Client: The site on this STAS/SEC14 domain-containing protein from Hymenobacter mixes acidic side chains with greasy helical patches. How can a nanobody satisfy both?

The target: MPASPAESLAITYEAEEEVLVGRWRRNHSDPDLPEVFELLVEAALKAGHCRFWLLDLRERTWHPPTFQKWFDNLLSQQVVQVLGRPVFLACVATEQNRADIESIATQVRLRQQAQEEFYPYFFNNEGAARDWLLYHRQQEKA

The starting nanobody: QVQLVESGGGLVQAEGSLRLSCLVSGDSFSNGFLGWYRQAPGKQREFVARIFGEDSRSYADSVRGRFTISKDNSKKTLYLQMGSLQPEDTAVYYCRLLSGDIYWGQGTQVTVSS

In silico complex, binder last:
């Protein structure tokens, strides 16, 4: 049996809302984020190139520099090249980590807006994250 | 238009080595997510190794330390160097590319005898 990110990360496509959902189930094992993005991209392709992602990070604690490096590097470029642009990424995080993560997400978002590629936003509850994704999906229908 | 062709499989004794190659046609090699998977008789296809850019490689726990994934961008070729092979490594090995779609090669058989 392979030990894999799948044991610590559950991925579901919600067809009615057209949202790809990734949820971490453990707090004590750091998956390689490139592995995470590959699994999410594979699922998004199977779901018809889904560009609206909900990531539930509440059971994870990430160091801010590591998090920013992953969004700023080649992986975000590969994701949009594979799926199309932009990719909307709503992250649900705990209140303890949100301030640090939100500051980094704001800087990433500003750079991604200049490139129109990858939009990470952080939320402290899932409802707000889903409303944000719905808003952007509705804007693309215009 | 995108084709993946694996080669390098064969019969090898336990503790032996093989090097698999996957030639990718088309313009998708540099932009995609590349990896190796395998399927043993009667089992589901399972992840073996993946490579991201030039500096990130990941492996299934069952092959970590024994297998090395690499690529040559100029030759558009993905490699899997397999060492310390065991009978449980016997499988059809597949190259996979995620790039606008999911592409699989036709596979190459690796058989490890005791």
């Amino acid at each position: 049996m392979p030990a894999s990110p799948a044991e610590s990360l559950a991925i579901t496509y919600e067809a009615e809302e057209e949202v790809l959902v990734g949820r971490w189930r453990r707090n004590h094992s750091d998956p390689d984020l490139p592995e995470v993005f590959e699994l999410l991209v594979e699922a998004a392709l199977k779901a018809g190139h889904c560009r609206f992602w909900l990531l539930d990070l509440r059971e994870r604690t990430w160091h801010p520099p590591t998090f920013q490096k992953w969004f700023d590097n080649l992986l975000s470029q590969q994701v949009v090249q594979v799926l199309g642009r932009p990719v909307f990424l709503a992250c649900v995080a705990t209140e303890q980590n949100r301030a640090d993560i939100e500051s980094i997400a704001t800087q990433v978002r500003l750079r991604q807006q200049a490139q129109e590629e990858f939009y990470p936003y952080f939320f402290n509850n899932e409802g707000a994250a889903r409303d944000w994704l719905l808003y952007h999906r509705q804007q693309e229908k215009a | 238009q995108v084709q993946l062709v694996e080669s390098g499989g064969g019969l090898v004794q336990a503790e032996g080595s093989l090097r698999l190659s996957c030639l990718v046609s088309g313009d998708s090699f540099s932009n995609g997510f590349l990896g190796w998977y395998r399927q043993a008789p009667g089992k589901q296809r399972e992840f073996v190794a993946r490579i991201f850019g030039e500096d990130s490689r990941s492996y299934a726990d069952s092959v970590r330390g024994r297998f090395t994934i690499s690529k040559d961008n100029s030759k558009k070729t993905l490699y899997l160097q397999m060492g310390s092979l065991q009978p449980e490594d016997t499988a059809v090995y597949y190259c996979r590319l995620l790039s606008g779609d999911i592409y699989w090669g036709q596979g190459t058989q690796v058989t490890v005898s005791s």

Consultant: Charges need partners, and hydrocarbon needs a close fit. Every structure and outcome here is computed, with designs judged at the interface, and none is measured. Numbering runs sequentially along each chain. Changed residues are the binder's, and their contact partners are the target's.

Client: Take N to V at position 31, F to Y at 52, G to K at 53 and L to R at 98. N31 rests against Q81, F52 against P34 and L75, and L98 against E42 and L45. G53 grazes L74 and Q78.

Consultant: The calculation strongly disfavors this design and finds no reliable binding mode. Added charge near target leucines may be costly.

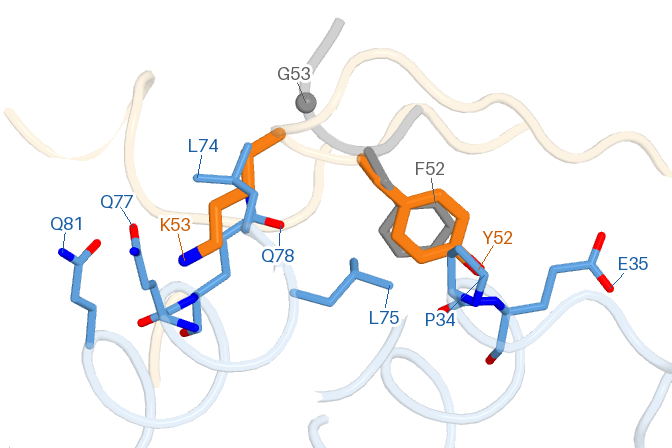
F to Y at 52 and G to K at 53, overlaid on the earlier pose near P34, L75 and Q78, with old side chains gray, new ones orange and target residues blue. These views use one predicted model apiece and draw its polar contacts as dashes; a bond that most other predictions lack is treated as absent in the text.

Client: What about G to N at position 32, F to M at 52, R to H at 57 and S to E at 58? G32's backbone hydrogen-bonds to Q78, F52 covers P34 and L75, R57 skims D32, and S58 hydrogen-bonds to D32.

Consultant: The modelled interface deteriorates sharply, leaving the pose uncertain. The new glutamate might repel target D32.

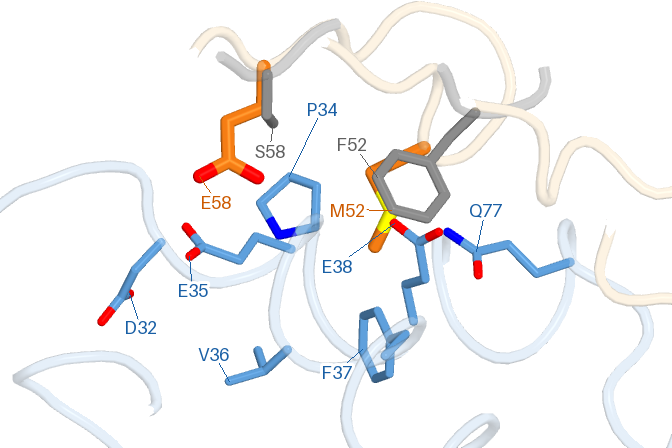
F to M at 52 and S to E at 58, near D32, P34 and E35.

Client: And N to F at position 31 in CDR1, with G to R at 100 in CDR3? N31 touches Q81, and G100's backbone bonds to H49.

Consultant: This is predicted to stabilize the complex and becomes the incumbent. F31 packs against Q81 and V82 and makes a backbone hydrogen bond to Q78. R100 keeps the H49 bond, while binder F52 loses L75. The ring's wider coverage may help, though the changes are not separated.

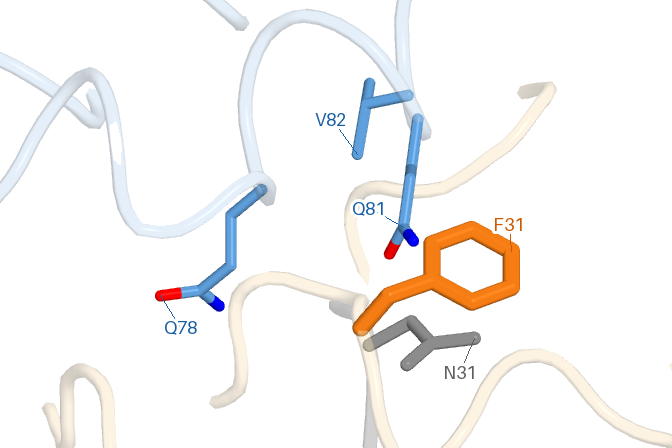
N to F at 31, beside Q78, Q81 and V82.

Client: From there, F to S at position 33, R to E at 50, L to I at 98 and S to Y at 99? F33 contacts E38, V41, Q78 and V82, and R50 forms salt bridges with E35 and E38. L98 meets E42 and L45, while S99 brushes L45 and V82.

Consultant: It is heavily disfavored, with no dependable pose. Reversing a charge that faces glutamates and removing a ring are both plausible causes.

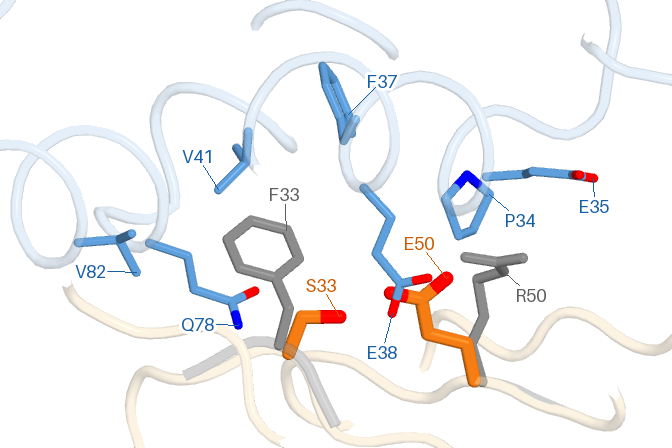
R to E at 50 and F to S at 33, overlaid on the earlier pose near E35, E38 and V41.

Client: How about F to V at position 31 and F to H at 33? F31 holds Q78, Q81 and V82, and F33 spans E38, V41, Q78 and V82.

Consultant: Marked destabilization is predicted, and the placement is unresolved. Smaller valine and more polar histidine probably cover the target's valines poorly.

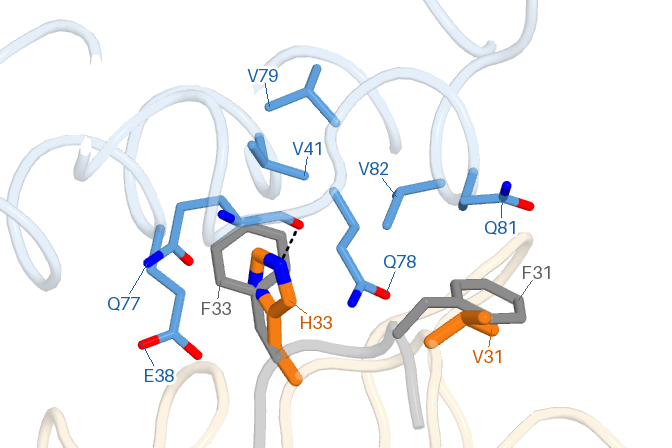
F to H at 33 and F to V at 31, near V41, Q78 and V82.

Client: Consider F to L at position 52 in CDR2, and D to G at 101. F52 now lies against P34, F37, N73 and Q78, and D101 hardly reaches L45.

Consultant: The modelled interface improves, giving a new incumbent. L52 settles on P34 and L75, while G101 stays peripheral. Leucine may fit that nonpolar patch better, or shedding an acid may suit this acidic target.

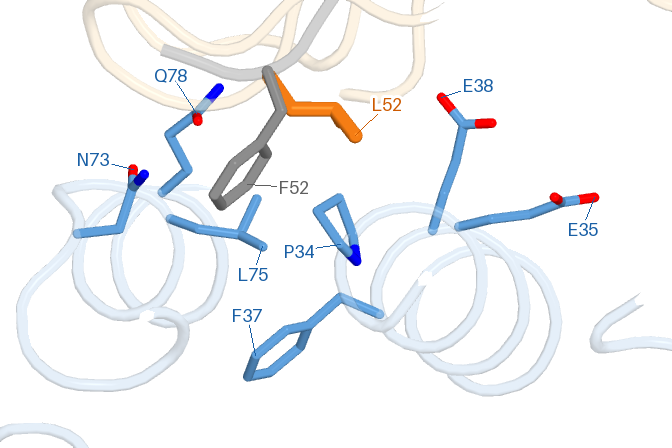
F to L at 52, near P34, F37 and L75.

Client: Then F to L at position 33 and R to A at 96? F33 sits on V41, Q78, V79 and V82, and R96 pairs with E38 and E42.

Consultant: The calculation goes strongly against it, and no convincing pose emerges. Alanine cannot form salt bridges, which likely compounds the loss of the ring.

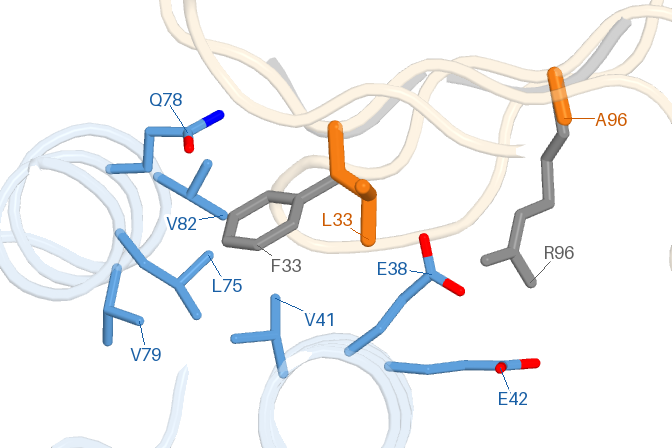
F to L at 33 and R to A at 96, overlaid on the earlier pose near E38, V41 and E42.

Client: What of G to V at position 53 and R to T at 57? G53's backbone now bonds to Q78, and R57 has no lasting partner.

Consultant: The modelled interface is essentially unchanged, so the incumbent stays. V53 only grazes Q78 and T57 remains unengaged, so neither seems to add useful packing.

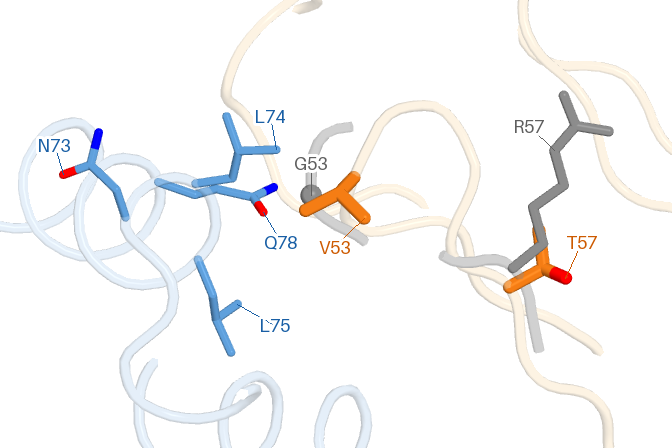
G to V at 53 and R to T at 57, with L74, L75 and Q78.

Client: Suppose G to R at position 32 and S to R at 58. G32 has its backbone bond to Q78, and S58 just skims D32.

Consultant: That is predicted to destabilize the complex severely, with no trustworthy pose. Position 32 may lack room for a side chain, which would also fit the asparagine design.

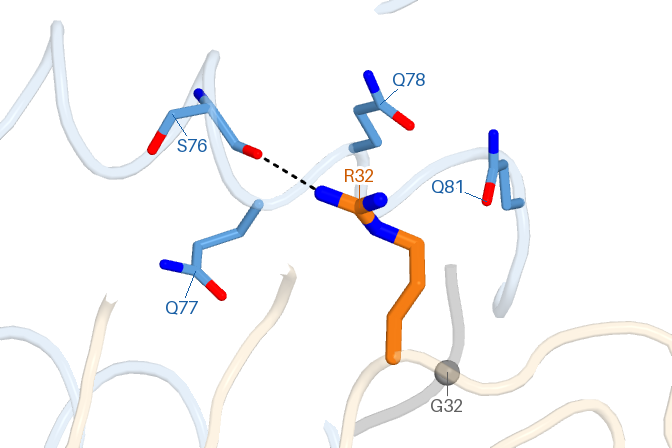
G to R at 32, near Q77, Q78 and Q81.

Client: Next, F to M at position 33, G to S at 53, E to L at 54 and R to H at 96. F33 covers V41, Q78, V79 and V82, G53 bonds to Q78, E54 brushes L74, and R96 bridges E38 and E42.

Consultant: The modelled interface deteriorates badly, and the binding mode is unclear. Histidine is short and mostly neutral, probably a poor substitute for arginine, and the ring is gone too.

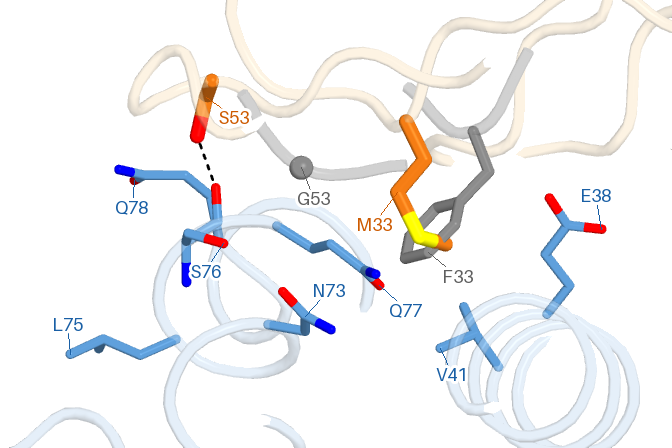
F to M at 33 and G to S at 53, near V41, L75 and Q78.

Client: And R to Y at position 50 with I to A at 102? R50 lies along E35 and E38, pairing with the latter, and I102 leans on L45 and K46.

Consultant: It is strongly disfavored and yields no firm pose. Giving up both a charge pair and hydrophobic bulk is the likely cost.

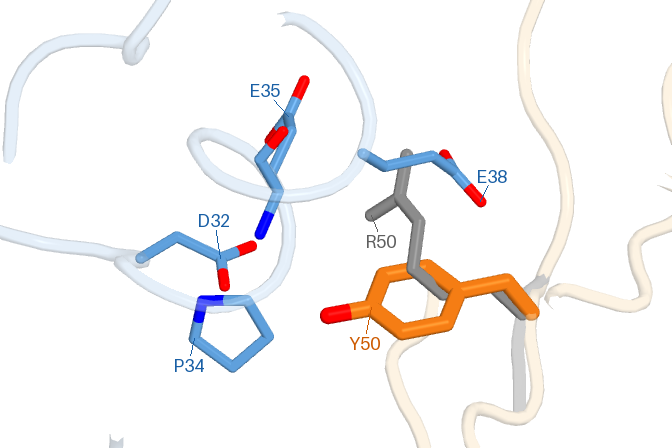
R to Y at 50, overlaid on the earlier pose near E35 and E38.

Client: How do G to L at position 53 and L to R at 98 fare? G53 bonds to Q78, and L98 rests on E42 and L45.

Consultant: A large destabilization is predicted, without a settled pose. Arginine could in principle pair with target E42, but may cover L45 poorly. The leucine at 53 could also be responsible.

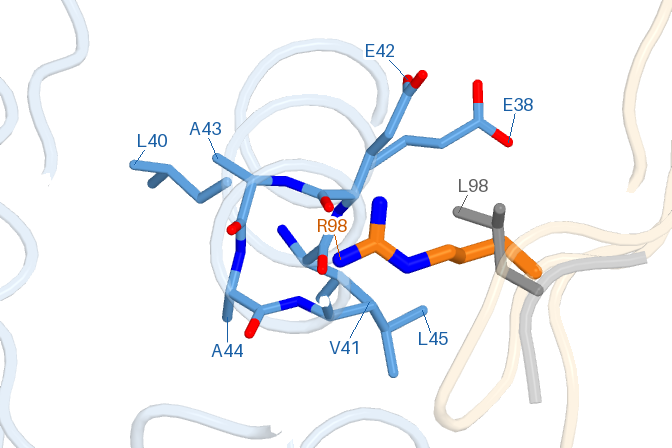
L to R at 98, overlaid on the earlier pose near V41, E42 and L45.

Client: Take F to Y at position 31, F to L at 33, L to F at 52 and R to I at 57. F31 engages Q78, Q81 and V82, F33 covers V41, Q78, V79 and V82, L52 meets P34 and L75, and R57 is free.

Consultant: The modelled interface deteriorates. Y31 keeps Q81 and V82, L33 packs only against E38, F52 shifts to F37, and I57 grazes P34. Binder positions 31 and 32 lose their Q78 bonds, and I102 loses L45. This suggests CDR1 slips without the ring at 33.

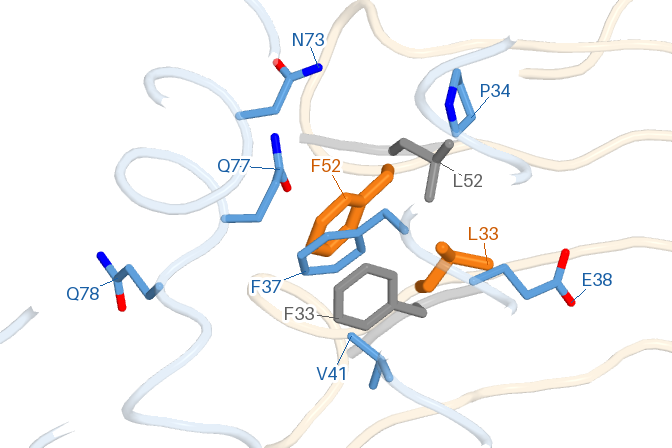
F to L at 33 and L to F at 52, near F37, E38 and V41.

Client: What about G to V at position 53, E to N at 54, S to A at 99 and G to S at 101? G53 bonds to Q78. The others make glancing contacts: E54 with L74, S99 with L45 and V82, and G101 with L45.

Consultant: The calculation favors this design, and it takes over as incumbent. V53 and N54 both pack against L74 and L75, with V53 also contacting Q78 and keeping the backbone bond. A99 and S101 remain marginal. Since the earlier valine design brought no gain, removing the charge at 54 may let CDR2 close in.

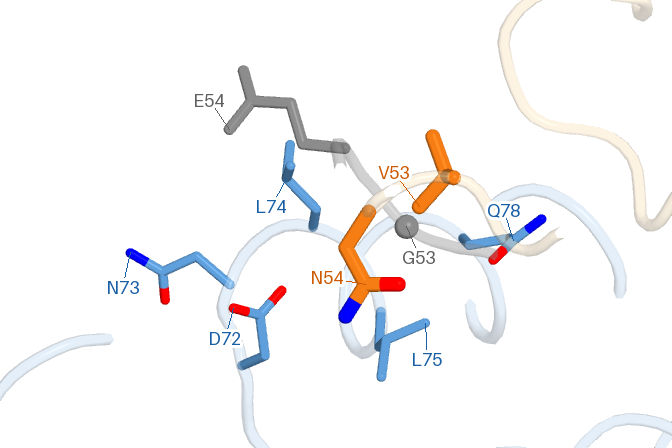
G to V at 53 and E to N at 54, beside L74, L75 and Q78.

Client: And S to F at position 58 with L to I at 98? S58 now touches and hydrogen-bonds to E35, while L98 lies on E42 and L45.

Consultant: It is predicted to destabilize the complex greatly. F58 moves to D32 and P34, I98 to E38, and binder I102 trades L45 for E42. V53 loses its Q78 bond. The nanobody seems to slide off L45, perhaps through altered branching or the lost hydroxyl.

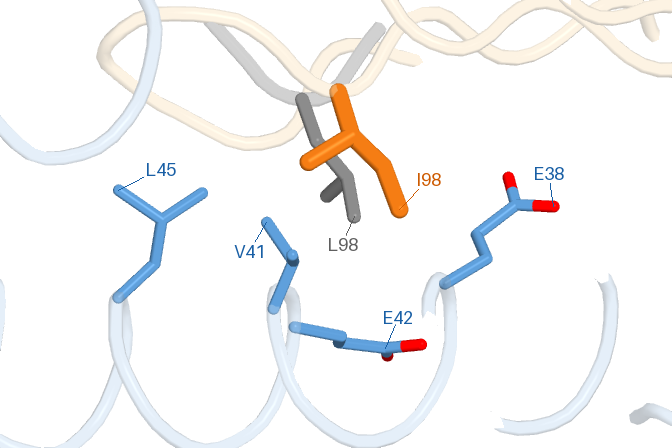
L to I at 98, near E38, E42 and L45.

Client: Which design comes out best overall?

Consultant: The one carrying F31, L52, V53, N54, A99, R100 and S101. It is strongly favored over the start, though its predicted interface is only moderately confident.

Its sequence: QVQLVESGGGLVQAEGSLRLSCLVSGDSFSFGFLGWYRQAPGKQREFVARILVNDSRSYADSVRGRFTISKDNSKKTLYLQMGSLQPEDTAVYYCRLLARSIYWGQGTQVTVSS

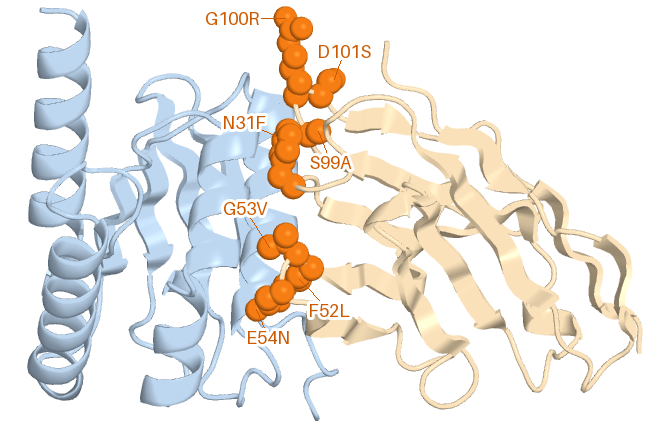
The final complex, with target pale blue, binder pale orange and side chains that differ from the start as orange spheres.

Client: So what does this target want?

Consultant: The predictions favor arginines at binder positions 50 and 96, facing target E35, E38 and E42. They favor phenylalanines at 31 and 33 over the V41 and V82 region, with G32's backbone bonding to Q78. L52, V53 and a neutral N54 suit the P34, L74 and L75 patch, while L98 and I102 cover L45 and a small, polar S58 meets E35. They disfavor losing either arginine, replacing F33 or L98, and enlarging positions 32 or 58. Because changes always come in groups, each individual preference remains an inference.